# Tuning a minibinder against a Myxococcales C_GCAxxG_C_C family protein

The target, a C_GCAxxG_C_C family protein from a Myxococcales bacterium (possibly one domain of it): MGASSQRRIEVPVIRVATCGNVHVVHQLQVPDFEYAKAECAAFHRLAGQWGSASILMMFDKLLPLATPDVRAVYRHTVDNGPPINAWCGVVGGAMGMAASIATHIAAQVFSRQQVPMRVFRTIPQAAAWLTGTCETHCSDDELVAAATELRQS

The starting minibinder, 77 residues long: SLIIGDLEDAKIQIDVRYGEEDGEKFVEVKVYNEGKLKQYYYVDGDDAREIFEFLVPMLAKFVEENKDEKMVLIVEE

Computed backbone of the complex, before any changes:
Amino acid sequence: MGASSQRRIEVPVIRVATCGNVHVVHQLQVPDFEYAKAECAAFHRLAGQWGSASILMMFDKLLPLATPDVRAVYRHTVDNGPPINAWCGVVGGAMGMAASIATHIAAQVFSRQQVPMRVFRTIPQAAAWLTGTCETHCSDDELVAAATELRQS
Amino acid sequence: SLIIGDLEDAKIQIDVRYGEEDGEKFVEVKVYNEGKLKQYYYVDGDDAREIFEFLVPMLAKFVEENKDEKMVLIVEE
Repeated sequence: MGASSQRRIEVPVIRVATCGNVHVVHQLQVPDFEYAKAECAAFHRLAGQWGSASILMMFDKLLPLATPDVRAVYRHTVDNGPPINAWCGVVGGAMGMAASIATHIAAQVFSRQQVPMRVFRTIPQAAAWLTGTCETHCSDDELVAAATELRQS
Repeated sequence: SLIIGDLEDAKIQIDVRYGEEDGEKFVEVKVYNEGKLKQYYYVDGDDAREIFEFLVPMLAKFVEENKDEKMVLIVEE
């Protein structure tokens, strides 16, 4: 038995950046349970730092609906976590747009919190709406840059 | 209006509206819980009709999957 046996621990890779109190996400795959927990933890840390936070989420393609138990992780975070000032999504295709809206309705319909939510086709549109809807600790231009950089990385 | 689910006892109401005003096509979604607006979505663009046509069946399926939750879907165009 080798005392130095190496076990690779697969920590879920979440593609998250921050811009002031904005949690910026590039959602490349349907979240599983571990991914959802990791993403919620990152949001919790940011919102704890600022007292509350907003979310800008970007999708490149249609993703399957997350399972009910994964959706429950996000619902728990909304109900029992730090306040979410606003949420916006960036989606390009019609089916993807519809699926994004339906998924978010399904994930949050039983939540006690009211969160302003909108979906846009472009990062600049989403950033402008978010900075215009609630207090953000970053400028429109800074948010566009952060989201664009995350999406390209 | 198309109504899917039980309007009289609805705790959760999902309103989906397609509109065309001054050449602008759009989809608007409002989600209410016990009369309070909880979620709002608005999307405009040339493909708004297509978005609406994908979205309505997805929401109808969601309402059917959660029939014990006193949900109603109201569709207007």

The site centers on a target helix running from A94 to F110, rich in alanines and larger hydrophobic residues, with arginines nearby. The binder lays its own helix and sheet against it. All structures and binding outcomes here are in silico predictions, not measurements. Each mutant is built on the best design so far, the baseline, and compared with it.

## The helix face and the neighboring sheet

With M58V, the predicted interface is likely better than the starting one. M58 lies against target A98, A99 and A102, while the shorter valine keeps A102 and meets target L65. Binder F62 also gains target L65 and R71, and binder E65 forms a salt bridge with R71, so less bulk may let the helix settle differently. M58V joins the baseline.

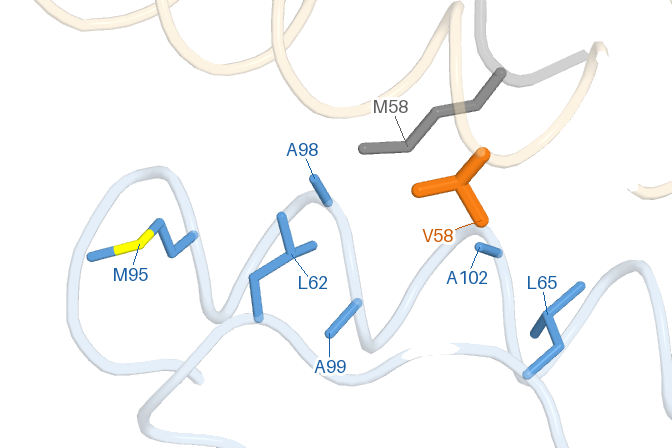
M58V, with the old side chain gray, the new one orange, and target L62, L65, M95, A98, A99 and A102 blue. In every panel, a dashed line is a polar contact in that particular model; the text goes by what most predictions agree on, which may be fewer bonds.

Per the model, N33I+D47W probably impairs recognition of the target. Isoleucine improves contact with target V109, and tryptophan spreads over target G93, A94, M97 and R121, but D47's salt bridge to R121 goes. Binder D46 picks up that pairing, so the cause is unclear. The baseline stays.

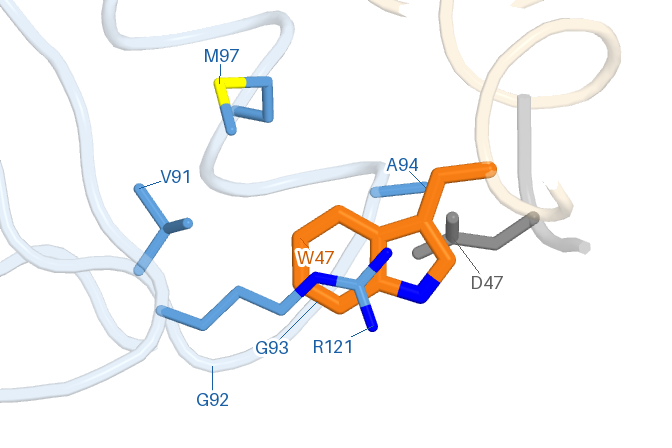
D47W beside target G93, A94, M97 and R121.

Y41R+F54N is expected to strengthen the complex. Y41 touches target I101, H104, I105 and V119, whereas arginine keeps only H104. F54 touches target L62, A94 and M95, whereas asparagine keeps only L62. Polar groups may suit these possibly exposed edges, but the contacts don't explain the gain, and neither mutation can take sole credit. Both carry forward.

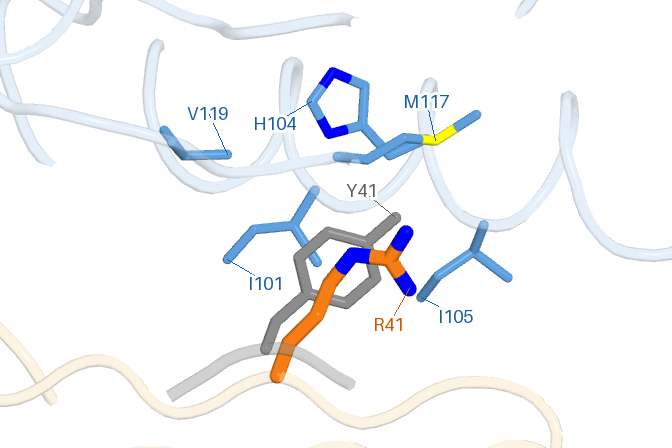
Y41R with target I101, H104, I105, M117 and V119.

## The loops and the helix beside them

With D47W alone, predicted affinity falls sharply. The ring covers target V91 through A94, plus M97 and R121, but gives up the salt bridge, and binder Q39 and R41 lose contacts too. Extra surface seems a poor trade for the charge pair, and D47 stays.

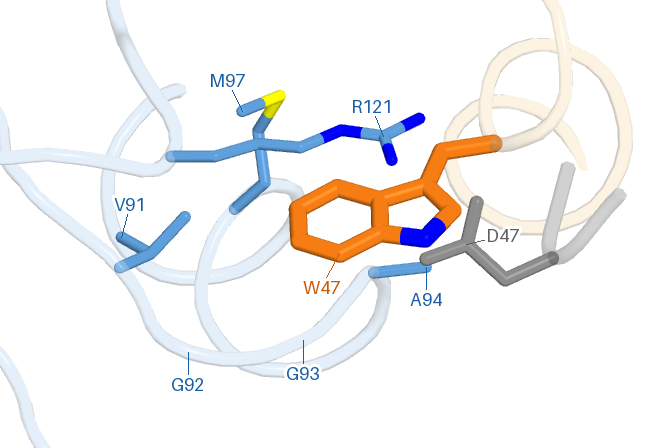
D47W against target V91, G92, G93, A94, M97 and R121.

The modelled interface for G45D+M71L is likely far worse than the baseline's. Binder position 45 has no steady target contact either way, and leucine only grazes target F110, where M71 was packed. Lost reach or a loop that needs glycine's flexibility could be responsible. Neither mutation is kept.

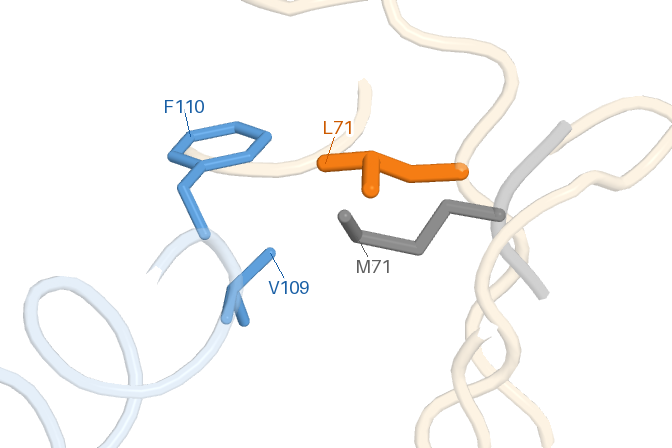
M71L near target V109 and F110.

According to the model, D47Y+F62M probably impairs recognition severely. It removes both the acid paired with target R121 and the ring resting on target L65, R71, A106 and V109. The binder cannot be placed reliably, so new contacts are unknown, and the pair is dropped.

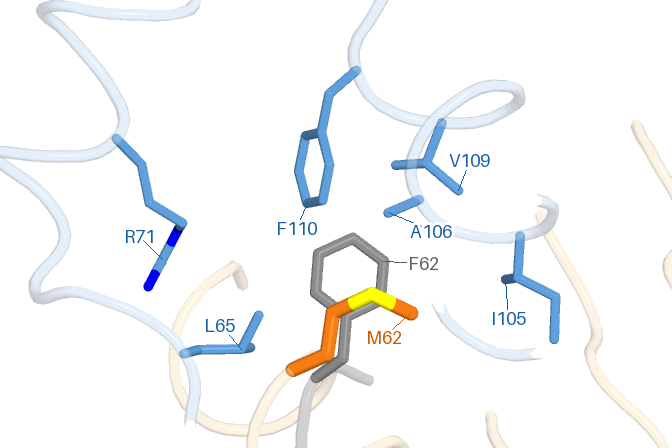
F62M among target L65, R71, A106, V109 and F110.

L55F+N66H is expected to weaken the complex greatly. In the baseline, L55 fits among target A98, I101 and A102, and N66 leans on target F110. The mutant has no dependable binding geometry and is discarded. Crowding at 55 is plausible, though histidine may contribute.

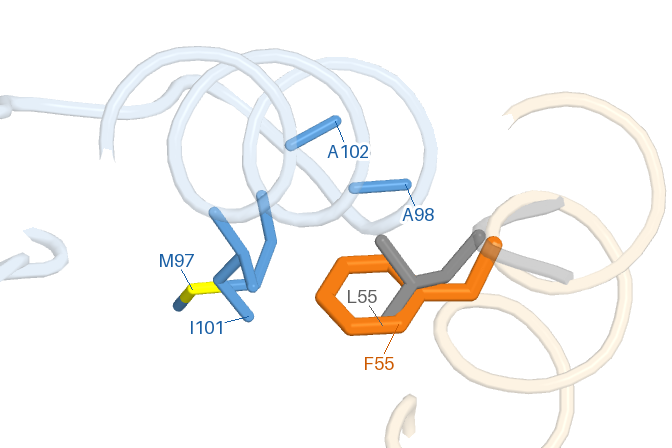
L55F laid onto the earlier design's pose, with target M97, A98, I101 and A102.

## Along the central target helix

When V29I modifies the binder's sheet, computed affinity drops steeply. Valine and isoleucine both merely brush target I101 and I105, so the contacts offer no explanation. The extra carbon might disturb the binder's own core. V29 remains.

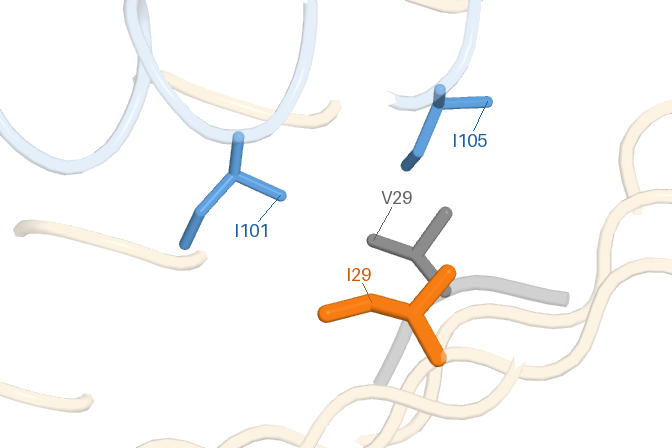
V29I facing target I101 and I105.

For G45L+E50D, the predicted interface is likely much poorer than the baseline's, with no trustworthy placement. G45 has no steady partner, while E50 lies on target A94. Leucine could constrain the loop, and aspartate keeps the charge but shortens the reach. The baseline keeps neither.

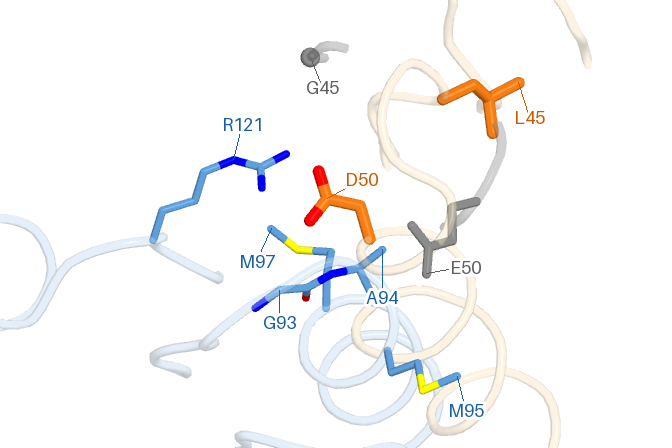
G45L+E50D laid onto the earlier design's pose, near target G93, A94, M95, M97 and R121.

Per the model, L55F alone probably does major harm to recognition. Again no reliable complex emerges, so N66H isn't needed for that failure. The space that leucine fills among target A98, I101 and A102 is probably too tight for a rigid ring. L55 stays.

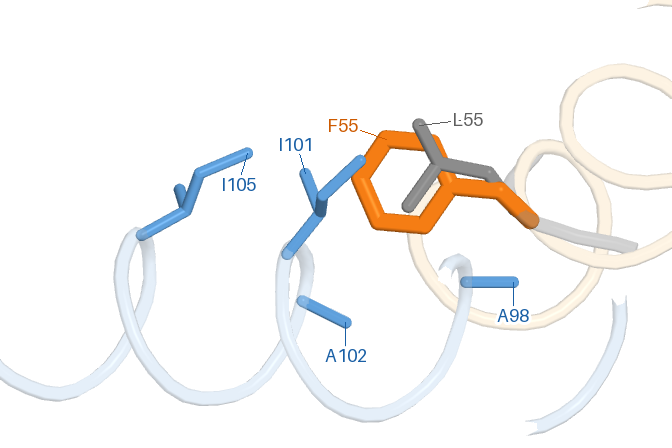
L55F overlaid on the earlier design's pose, with target A98, I101, A102 and I105.

Expect L59P to weaken the modelled complex drastically. L59 sits against target A102 and I105, and the mutant cannot be positioned with confidence. Proline lacks the backbone NH that a helix uses for hydrogen bonding, so it probably distorts the binding face as well. It is rejected.

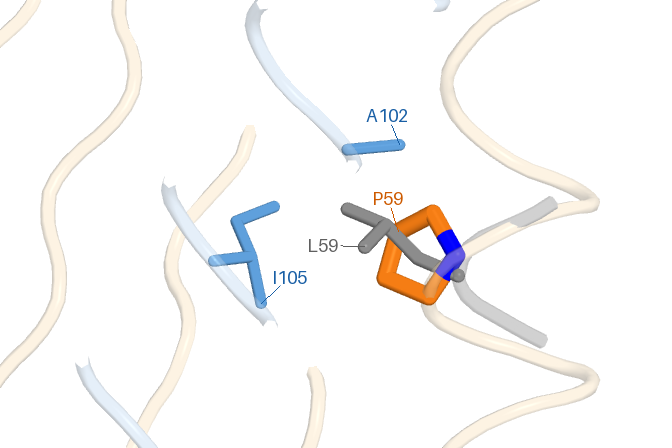
L59P opposite target A102 and I105.

With E50Y in the binder, predicted affinity falls a long way. Glutamate touches target A94, but tyrosine meets target R75 in a different binding arrangement. The original placement may not tolerate the bulk or the lost charge, and E50 is retained.

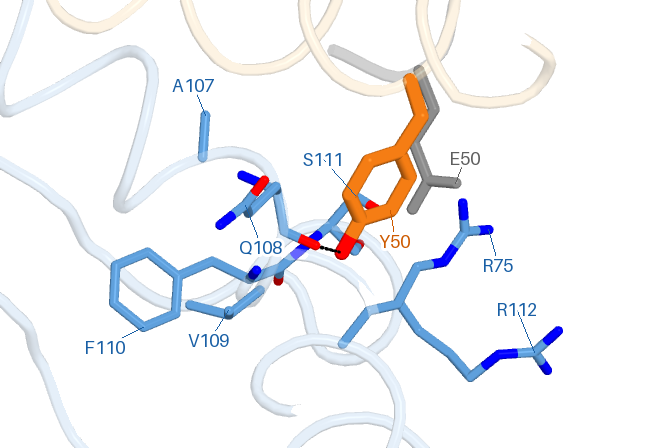
E50Y with the old binder laid onto the new pose, showing target R75 and A107 through R112.

The computed interface for N54L is likely far worse than the baseline's. Leucine keeps target L62 and adds A94 and M95, the same partners F54 had, while binder D47 loses A94. More hydrophobic contact doesn't help here, which suggests that a small polar residue suits this spot. N54 stays.

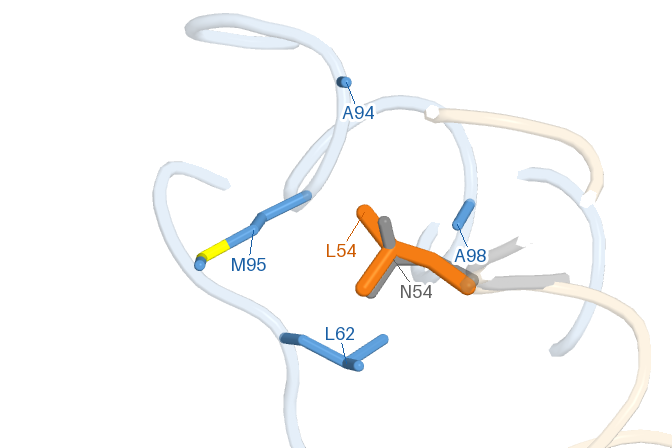
N54L beside target L62, A94, M95 and A98.

In the model, F62L probably impairs recognition badly. Phenylalanine spans target L65, R71, A106 and V109, but leucine reaches only A106, and binder N54 loses target L62. The broad ring seems to tie the central helix to its neighboring surface, and it is kept.

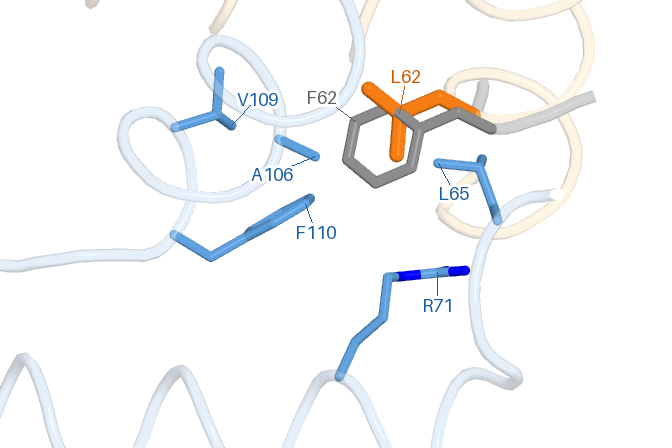
F62L with target L65, R71, A106, V109 and F110.

Q39A+I51F is expected to leave the complex much weaker, and no credible arrangement is found. Alanine cannot make Q39's hydrogen bond to the target I105 backbone, and phenylalanine may overfill I51's place against target A94 and M97. Either could be responsible, and both are dropped.

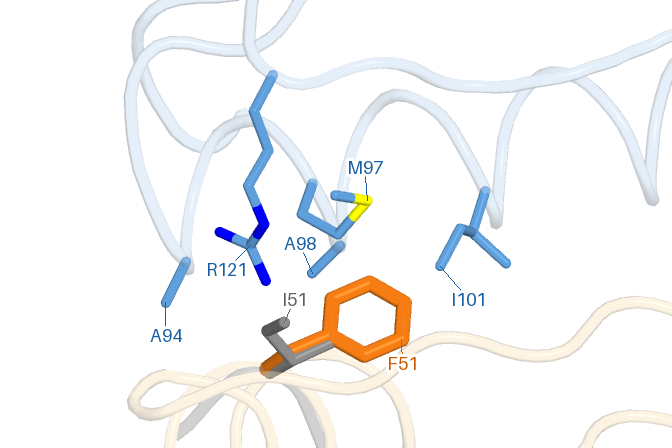
I51F laid onto the earlier design's pose, with target A94, M97, A98, I101 and R121.

When the binder carries N54Y+L55Q, modelled affinity plunges and the binder sits differently. Position 54 moves from target L62 to A106, V109 and M117. Position 55 leaves target A98 and I101, keeps A102 and hydrogen bonds to T103. Glutamine probably suits leucine's nonpolar niche poorly, though tyrosine may share the blame. The baseline stands.

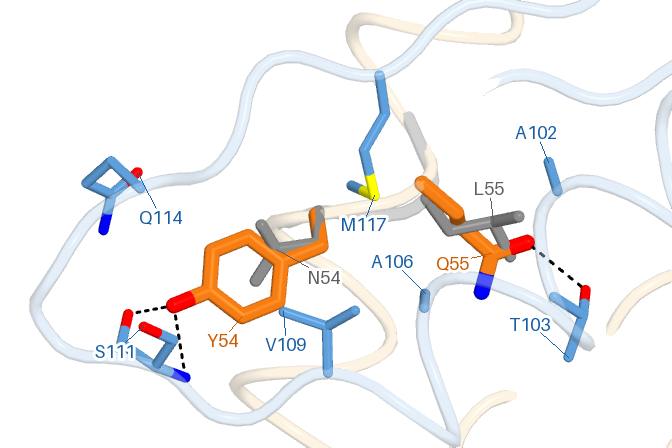
N54Y+L55Q with the old binder laid onto the new pose, showing target A102, T103, A106, V109 and M117.

## Toward the end of the binder helix

The predicted interface for L55Q+E65L is likely far worse than the baseline's, again with an altered placement. Glutamine retains only target A98. Binder E65 touches target P68 and pairs with R71, whereas its replacement just skims target P64. Lost packing and lost charge pairing may both matter, and neither mutation survives.

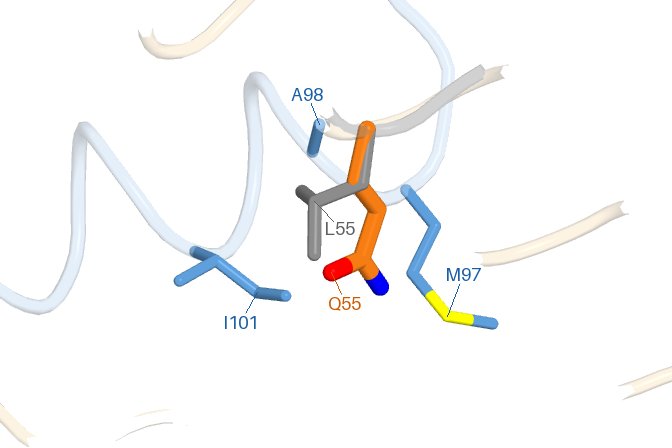
L55Q with the old binder laid onto the new pose, near target M97, A98 and I101.

Per the model, N33I+N66E probably enhances recognition. Binder position 33, without a steady partner in the baseline, now rests on target Q108. E66 keeps asparagine's contact with target F110 and adds salt bridges to target R71 and R75. Charge complementarity is an attractive explanation, but neither mutation is tested alone. Both are kept.

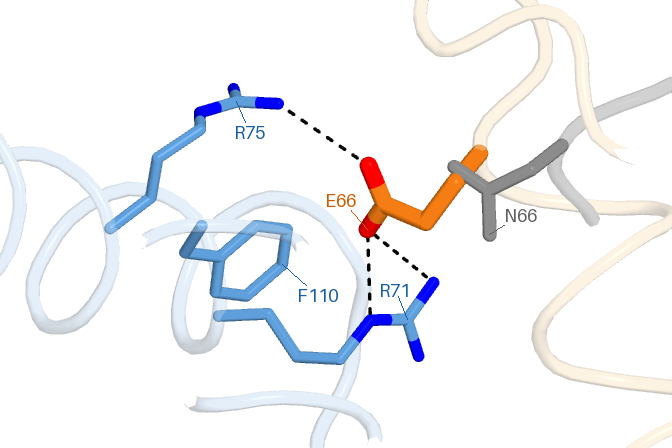
N66E with target R71, R75 and F110.

## The whole interface

The best design is N33I+Y41R+F54N+M58V+N66E, predicted to bind far better than the start, with a confidently modelled interface: SLIIGDLEDAKIQIDVRYGEEDGEKFVEVKVYIEGKLKQYRYVDGDDAREIFENLVPVLAKFVEEEKDEKMVLIVEE

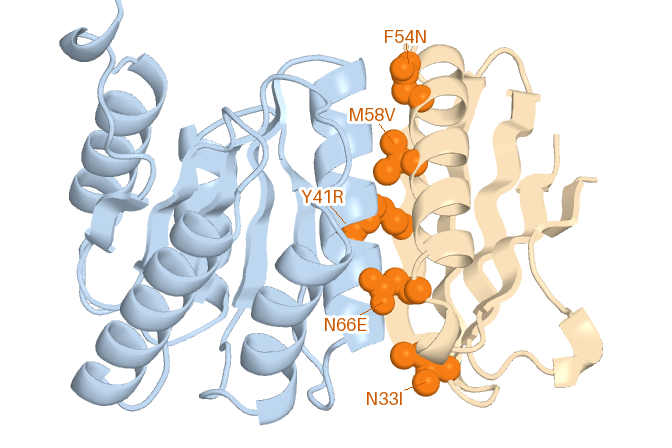
The final complex, target pale blue and binder pale orange, with side chains that differ from the start as orange spheres.

The predictions favor an aliphatic center on the binder helix: I51, L55 and L59 along the target's A94 to I105 stretch, with a compact valine at 58 and an aromatic F62 reaching between target R71 and V109. On the binder's sheet, V29 and V31 cover target I105.

Around that center, they favor polar residues. Binder D47 pairs with target R121, E65 with target R71, and E66 with target R71 and R75. A small polar N54 fits beside target L62, and binder Q39 and R41 hydrogen bond to target H104 in the final model.

They disfavor aromatics at binder positions 47, 50 and 55, leucine at 54 or 62, isoleucine at 29, and proline at 59. Replacing G45 or putting glutamine at 55 also looks risky, though that evidence comes only from paired mutations.